# A nanobody interface with a Bradyrhizobium DUF5615 protein

The starting design is a nanobody modelled against a DUF5615 domain-containing protein from Bradyrhizobium. All structures and outcomes here are predictions, and real binding may differ.

Target: MFYLIDAQLPPGLAEAMRRSGYDAAHVAEFAMANATDGAIWNEAISRSAVLITKDRDFSLLRAAKRQGPIVLWVRVGNIDNRTLVRQFLAAMPQIVEAVARGEAVIEFVGS

Starting nanobody: QVQLVESGGGLVQAGGSLRLSCAASGRTSSIIRMGWFRQAPGKERDIVAAIESDDGSTYYADSVKGRFTISRDNAKNTVYLQMNSLKPEDTAVYYCNALESSGGGIGASYSWGQGTQVTVSS

Backbone model:
């Protein structure tokens, strides 16, 4: 499973995910840090990716579509990037299970 | 599980108003977001409006901003869509939607109503 990380999340998340053995990239790695939401959406489709984003609008767009990428909606409070990355990686086993169930939207709220 | 029942659809002239209701029942404490989507014949389903359970923040599609208002009555587990200044382009089946948390901070699933028809005549 490929994980595509949106611009609002730290590039360090992609790096940490790869170190843990997950197939992940940040949109900046494809020169898409300033791409439109439509371009990001289409990139996630073309790669059969799970789209990891803080943007509620992607989760609403996914709900409207019969088909599309799985949207992993990151709903964390005011926490630093190191804490976010650590909490996210700790939740990866449950995220993998939700992806395997074929859930269209996965909410991550942290701990 | 959550069950959703829409009401309030109908036929109205352009410029008119309608108020849709969506009553949620069952395991309603798991609901994290409710919203309205619409689908016109031959078109994809589109988001109309949504409201978050935690802070009450709202979202509106650009095509309805300033004309439609979403609100929630938590005591009744009911979400409303006030639709003003209706246009023929608003003609669609309107679906209520709930996003439910699976618990533990990970996982969510959607529940859909059966829809209510809104027809706006010119």

Residues are numbered sequentially along each chain, not by an antibody scheme. The nanobody's CDR1, CDR2 and framework cover a helical stretch of the target from Arg56 to Ala64, and CDR2 also meets target Arg75. CDR3 lies against the target strands carrying Trp73 and Val105 to Glu107. Each trial modifies the best design so far, called the reference, and is compared with it.

## CDR2 and the middle of CDR3

Binder Glu52 to Gly is predicted to weaken binding. In the reference, this CDR2 glutamate rests against target Arg56 and forms salt bridges with it and Arg75. Glycine offers neither charge nor reach, which may explain why the model cannot place this variant reliably.

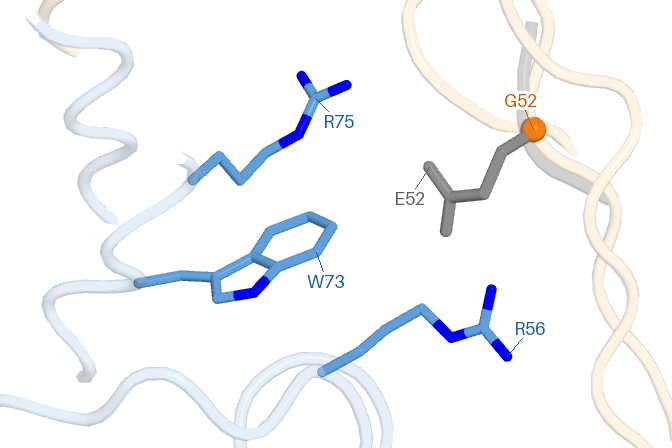
Binder Glu52 to Gly, with the old side chain in gray, the new in orange, and target Arg56, Trp73 and Arg75 in blue. Here and below, any dashes link polar atoms that lie close in one sampled model; the text follows the consensus of the predictions, so the two can differ.

Changing binder Tyr59 to His leaves predicted affinity about the same. Either ring lies against target Leu60, so the smaller one appears adequate at this CDR2 position. The reference keeps tyrosine.

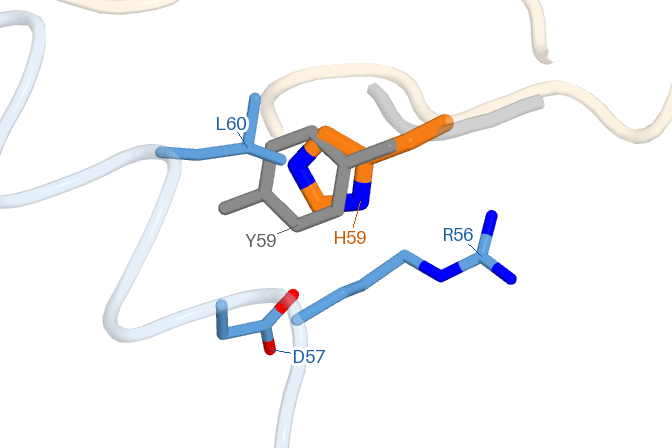
Binder Tyr59 to His, with target Arg56, Asp57 and Leu60.

With Gly107 to Arg in CDR3, the nanobody is predicted to bind worse. The glycine only grazes target Glu103, Ile106 and Glu107. The variant has no dependable modelled position, but a large side chain may be hard to fit here despite the nearby acids.

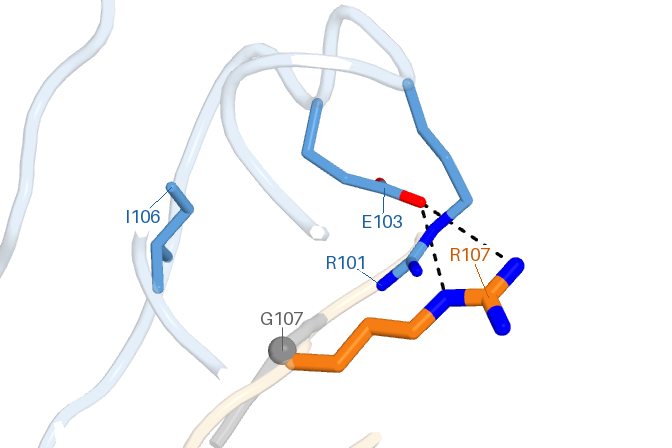
Binder Gly107 to Arg, with target Arg101, Glu103 and Ile106.

Binder Glu52 to Asp lowers predicted affinity, and the arrangement of the complex becomes uncertain. Aspartate keeps the charge but is one carbon shorter, suggesting that reach toward target Arg56 and Arg75 matters.

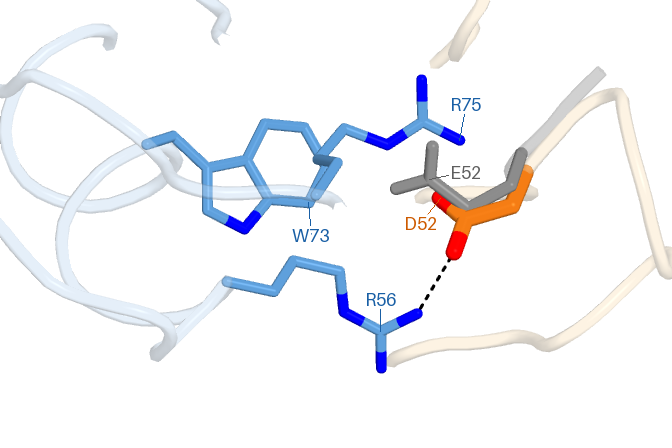
Binder Glu52 to Asp, with target Arg56, Trp73 and Arg75.

## The flanks of CDR3

Binder Tyr110 to Pro is predicted to weaken binding greatly. The tyrosine hydrogen-bonds to the backbone of target Ser59 and lies against Ala63 and Val105. The model finds no convincing fit for the variant, possibly because proline constrains the loop's backbone and removes its amide hydrogen.

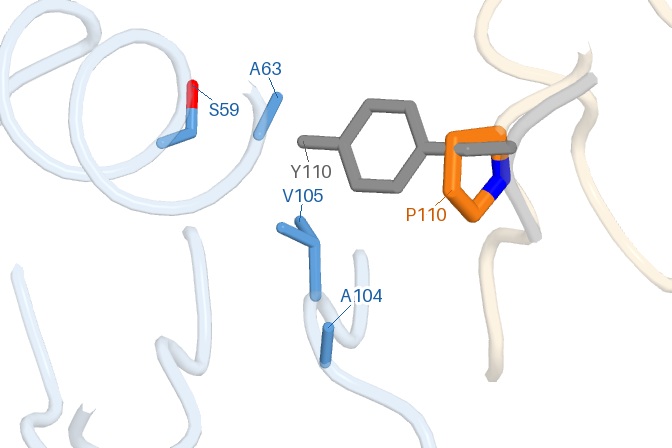
Binder Tyr110 to Pro, with target Ser59, Ala63, Ala104 and Val105.

Together, binder Glu100 to Ala and Tyr110 to Ser leave predicted affinity essentially unchanged, and neither is kept. Position 100 has no persistent target contact before or after, while serine loses those of the tyrosine. The tyrosine's contacts may therefore be dispensable, unless the alanine compensates indirectly.

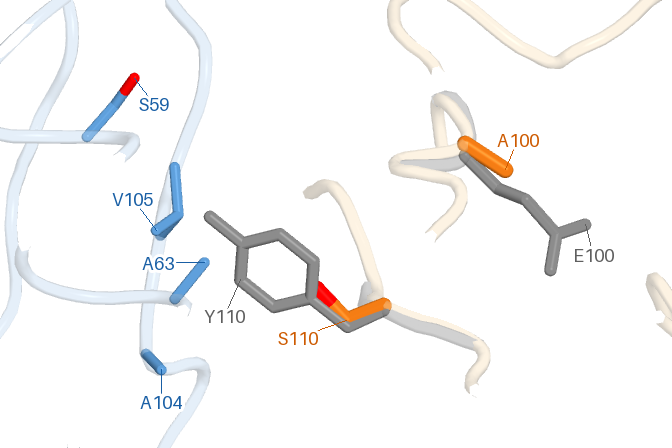
Binder Tyr110 to Ser and Glu100 to Ala, with target Ser59, Ala63, Ala104 and Val105.

Tyr110 to Arg makes the nanobody less likely to bind, by the model. No reliable structure emerges, but a long, charged side chain may suit the nonpolar surface of target Ala63 and Val105 less well than tyrosine or a small serine.

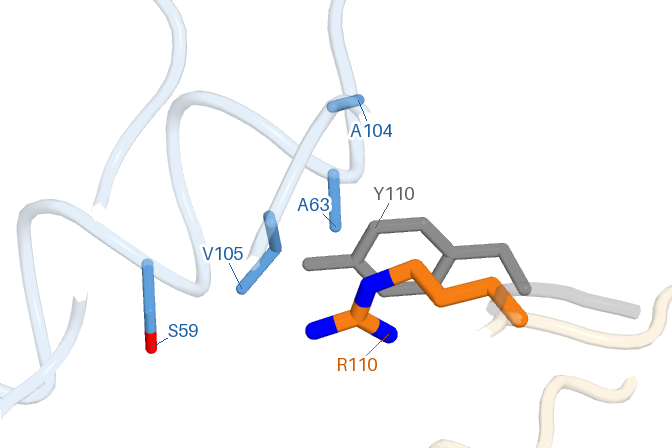
Binder Tyr110 to Arg, with target Ser59, Ala63, Ala104 and Val105.

Predicted affinity is far lower with binder Leu99 to Ile. Leucine sits against target Trp73, whereas the variant cannot be placed with confidence. The side chains are similarly hydrophobic, so the likely difficulty is shape: isoleucine branches closer to the backbone.

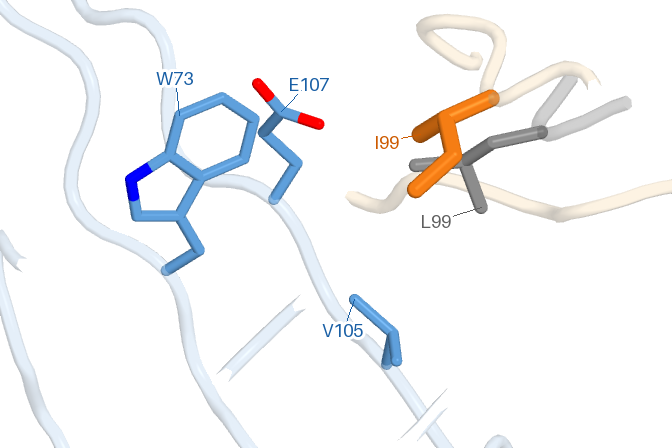
Binder Leu99 to Ile, with target Trp73, Val105 and Glu107.

## Around target Arg56, Arg75 and Glu107

Combining binder Thr58 to Tyr with Gly107 to Leu is predicted to weaken binding sharply. In the reference, Thr58 in CDR2 makes a backbone hydrogen bond to target Arg56, and Gly107 skims the target strand. Both edits add bulk and the resulting complex is uncertain, so crowding at either site is possible.

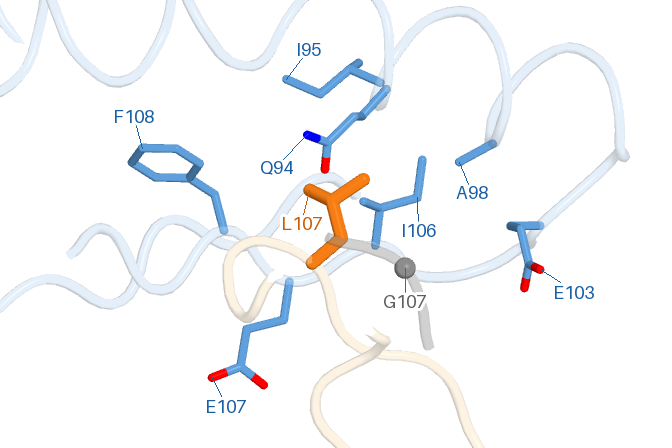
Binder Gly107 to Leu, with surrounding target residues including Glu103, Ile106 and Glu107.

With Ser101 to Arg in CDR3, the nanobody is predicted to bind far better and becomes the reference. Serine hardly reaches target Glu107, but arginine forms a salt bridge with it, apparently outweighing the nearby like charge of target Arg75.

Neighbouring contacts also shift. Binder Ser102 gains a hydrogen bond to target Glu103, and binder Tyr110 meets target Ala104. Binder Ile106 leaves target Phe108 and gains a backbone-to-backbone hydrogen bond with target Glu107, suggesting a better-seated loop.

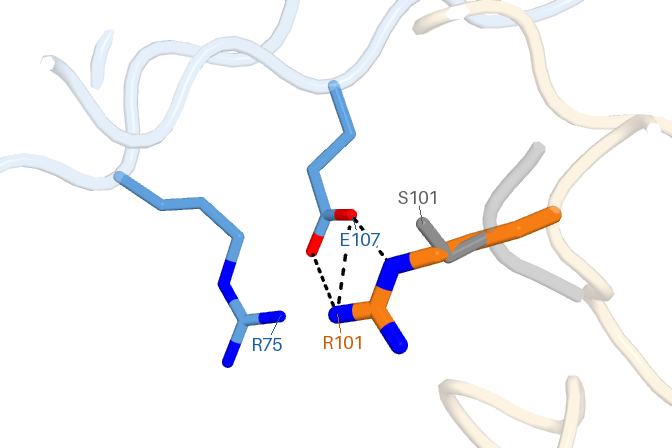
Binder Ser101 to Arg, with target Arg75 and Glu107.

Binder Asp54 to Glu, in CDR2, makes no appreciable difference to predicted affinity. Both acids form a salt bridge with target Arg75, so this position seems tolerant of length. Aspartate stays.

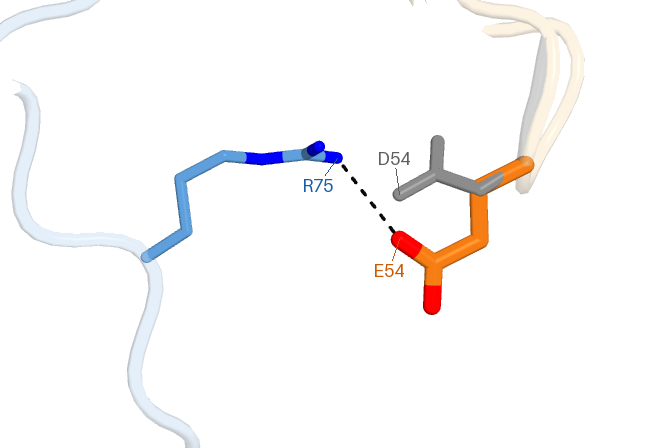
Binder Asp54 to Glu, with target Arg75.

Pairing binder Asp54 to Asn with Ala108 to Gly lowers predicted affinity. Neutral asparagine loses the salt bridge to target Arg75. Glycine, in CDR3, keeps the reference's backbone hydrogen bond with target Val105 but loses alanine's packing against it. Either loss could be responsible.

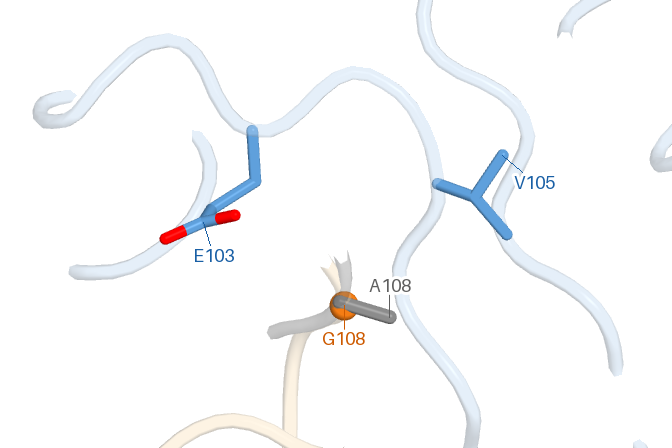
Binder Ala108 to Gly, with target Glu103 and Val105.

## The target helix and its surroundings

Binder Asn97 to Trp, at the base of CDR3, is predicted to weaken binding. Asparagine only brushes target Ala63, while tryptophan presses against both Leu60 and Ala63, and binder Trp112 gains a hydrogen bond to the Ala63 backbone. However, binder Phe37 loses its contact with Ala63, and target Arg56 loses packing from binder Glu52 and its hydrogen bond with binder Thr58. Binder Arg45 also approaches the like-charged target Arg66. The large ring seems to disturb more than it adds.

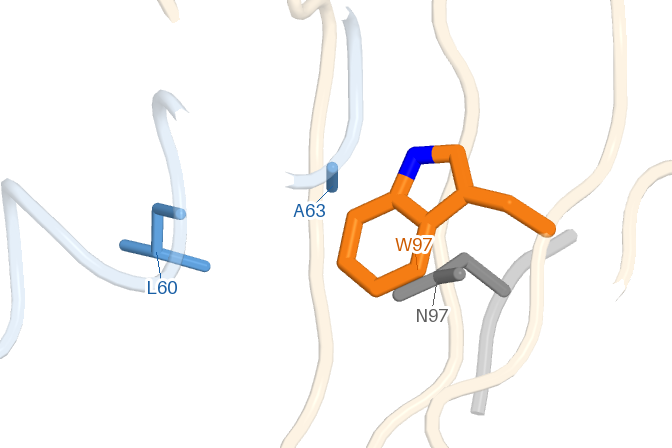
Binder Asn97 to Trp, with target Leu60 and Ala63.

Predicted affinity holds about level with binder Glu52 to Arg, which is not adopted. Glutamate's salt bridge to target Arg56 gives way to one with target Glu107, plus packing against Trp73 and Arg75. The new arginine lies near the positive charge of Arg75, while binder Arg101 no longer does. Unlike glycine or aspartate in the earlier reference, a long side chain of either charge seems able to find a partner.

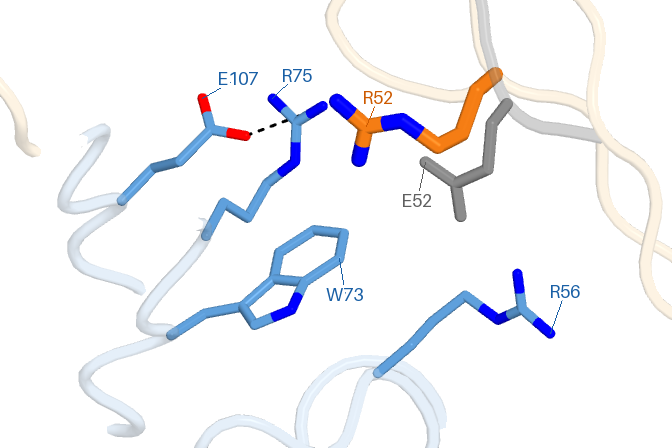
Binder Glu52 to Arg, with target Arg56, Trp73, Arg75 and Glu107.

Carrying both Tyr59 to Leu and Tyr110 to Lys, the nanobody is much less likely to bind, by the model. In the reference, Tyr59 covers target Asp57 and Leu60, while Tyr110 contacts target Ser59, Arg62, Ala63, Ala104 and Val105. The variant yields no trustworthy complex. Lysine may share arginine's difficulty at position 110, but this trial cannot separate the edits.

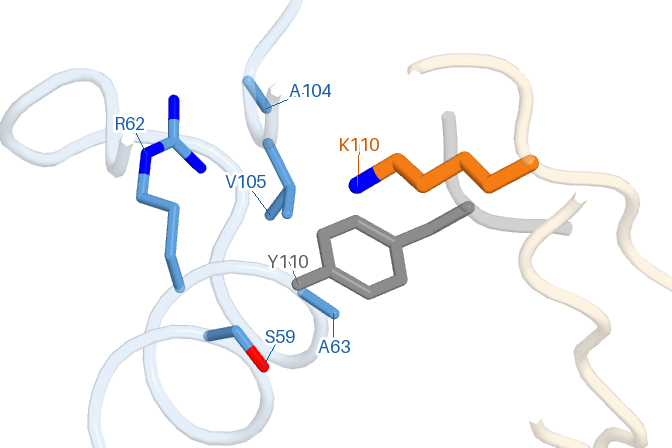
Binder Tyr110 to Lys, with target Ser59, Arg62, Ala63, Ala104 and Val105.

## CDR3 along the target strand

Binder Ile106 to Leu is predicted to strengthen binding and is carried forward. Leucine keeps the backbone hydrogen bond with target Glu107 and the contact with Gln94, but loses packing against target Ile95 and Ile106. Elsewhere, binder Arg33 comes to rest against target Arg56. These contacts do not clearly explain the gain.

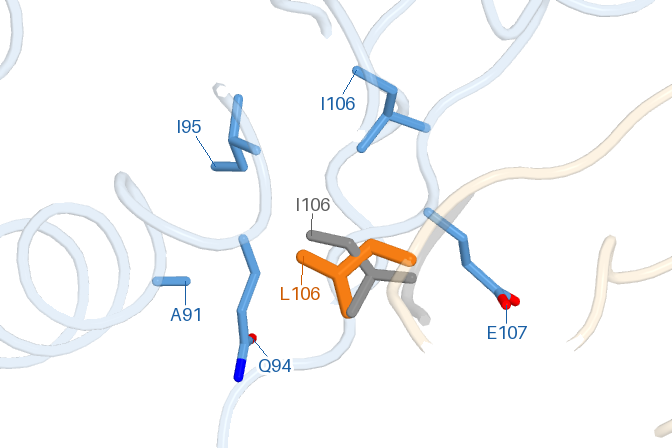
Binder Ile106 to Leu, with target Ala91, Gln94, Ile95, Ile106 and Glu107.

With binder Ser102 to Lys and Ala108 to Leu, predicted affinity is higher, and both edits enter the reference. Lysine replaces a hydrogen bond to target Glu103 with a salt bridge and packing. Leucine preserves alanine's contacts with target Val105 and extends to Trp73 and Glu107. Binder Leu106 now meets target Ile95, while binder Arg33 and Leu99 lose packing against target Arg56 and Val105, respectively. Charge pairing, fuller nonpolar packing or both could account for the result.

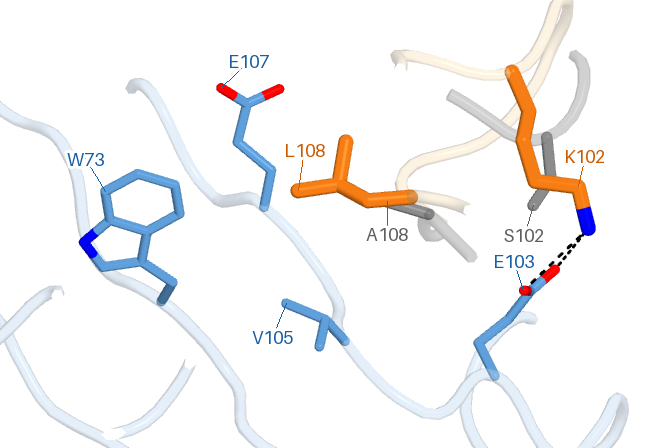
Binder Ala108 to Leu and Ser102 to Lys, with target Trp73, Glu103, Val105 and Glu107.

A nanobody with Asp54 to Asn and Gly107 to Pro is predicted to bind far worse. Asparagine again gives up the salt bridge to target Arg75, although binder Glu52 gains one there. Proline settles against target Glu103, which glycine only brushed, and binder Leu99 gains contact with target Trp73. The lost charge or a stiffer loop may outweigh these additions, but neither edit is tested alone.

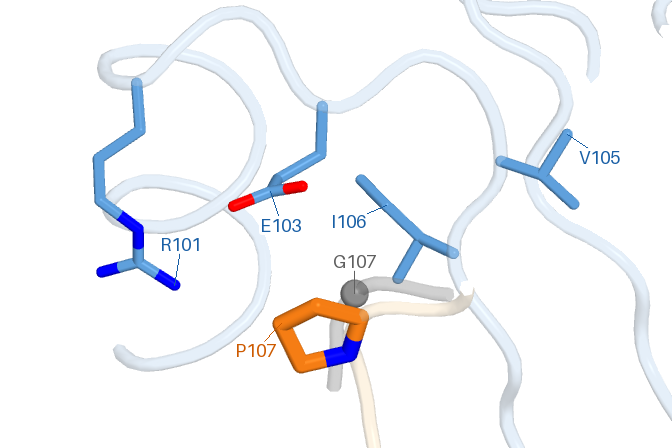
Binder Gly107 to Pro, with target Arg101, Glu103, Val105 and Ile106.

## The whole interface

The best design carries Ser101 to Arg, Ser102 to Lys, Ile106 to Leu and Ala108 to Leu, all in CDR3. It is predicted to bind far better than the start, with a confidently modelled interface.

Final nanobody: QVQLVESGGGLVQAGGSLRLSCAASGRTSSIIRMGWFRQAPGKERDIVAAIESDDGSTYYADSVKGRFTISRDNAKNTVYLQMNSLKPEDTAVYYCNALERKGGGLGLSYSWGQGTQVTVSS

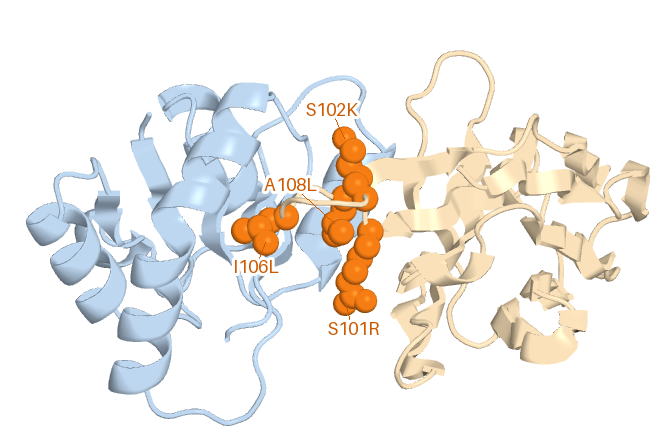
The final complex, with the target in pale blue, the binder in pale orange and the changed side chains as orange spheres.

The predictions favor a CDR3 that pairs its backbone with target Val105 and Glu107 and offers long, positive side chains to the target's acids. Binder Arg101, facing target Glu107, has the clearest support. Leucine is favored at binder position 106, while Lys102 and Leu108 are supported only as a pair.

Elsewhere on the binder, they favor a long, charged residue at 52, probably an acid at 54 facing target Arg75, and a ring at 59 over target Leu60. Binder Arg33, Phe37, Tyr110 and Trp112 complete the cover of the helix. The predictions argue against shortening binder residue 52, tryptophan at 97, isoleucine at 99, and proline or positive charge at 110. Glycine remains the safest choice at binder position 107, since every variant replacing it, alone or alongside another edit, has lower predicted affinity.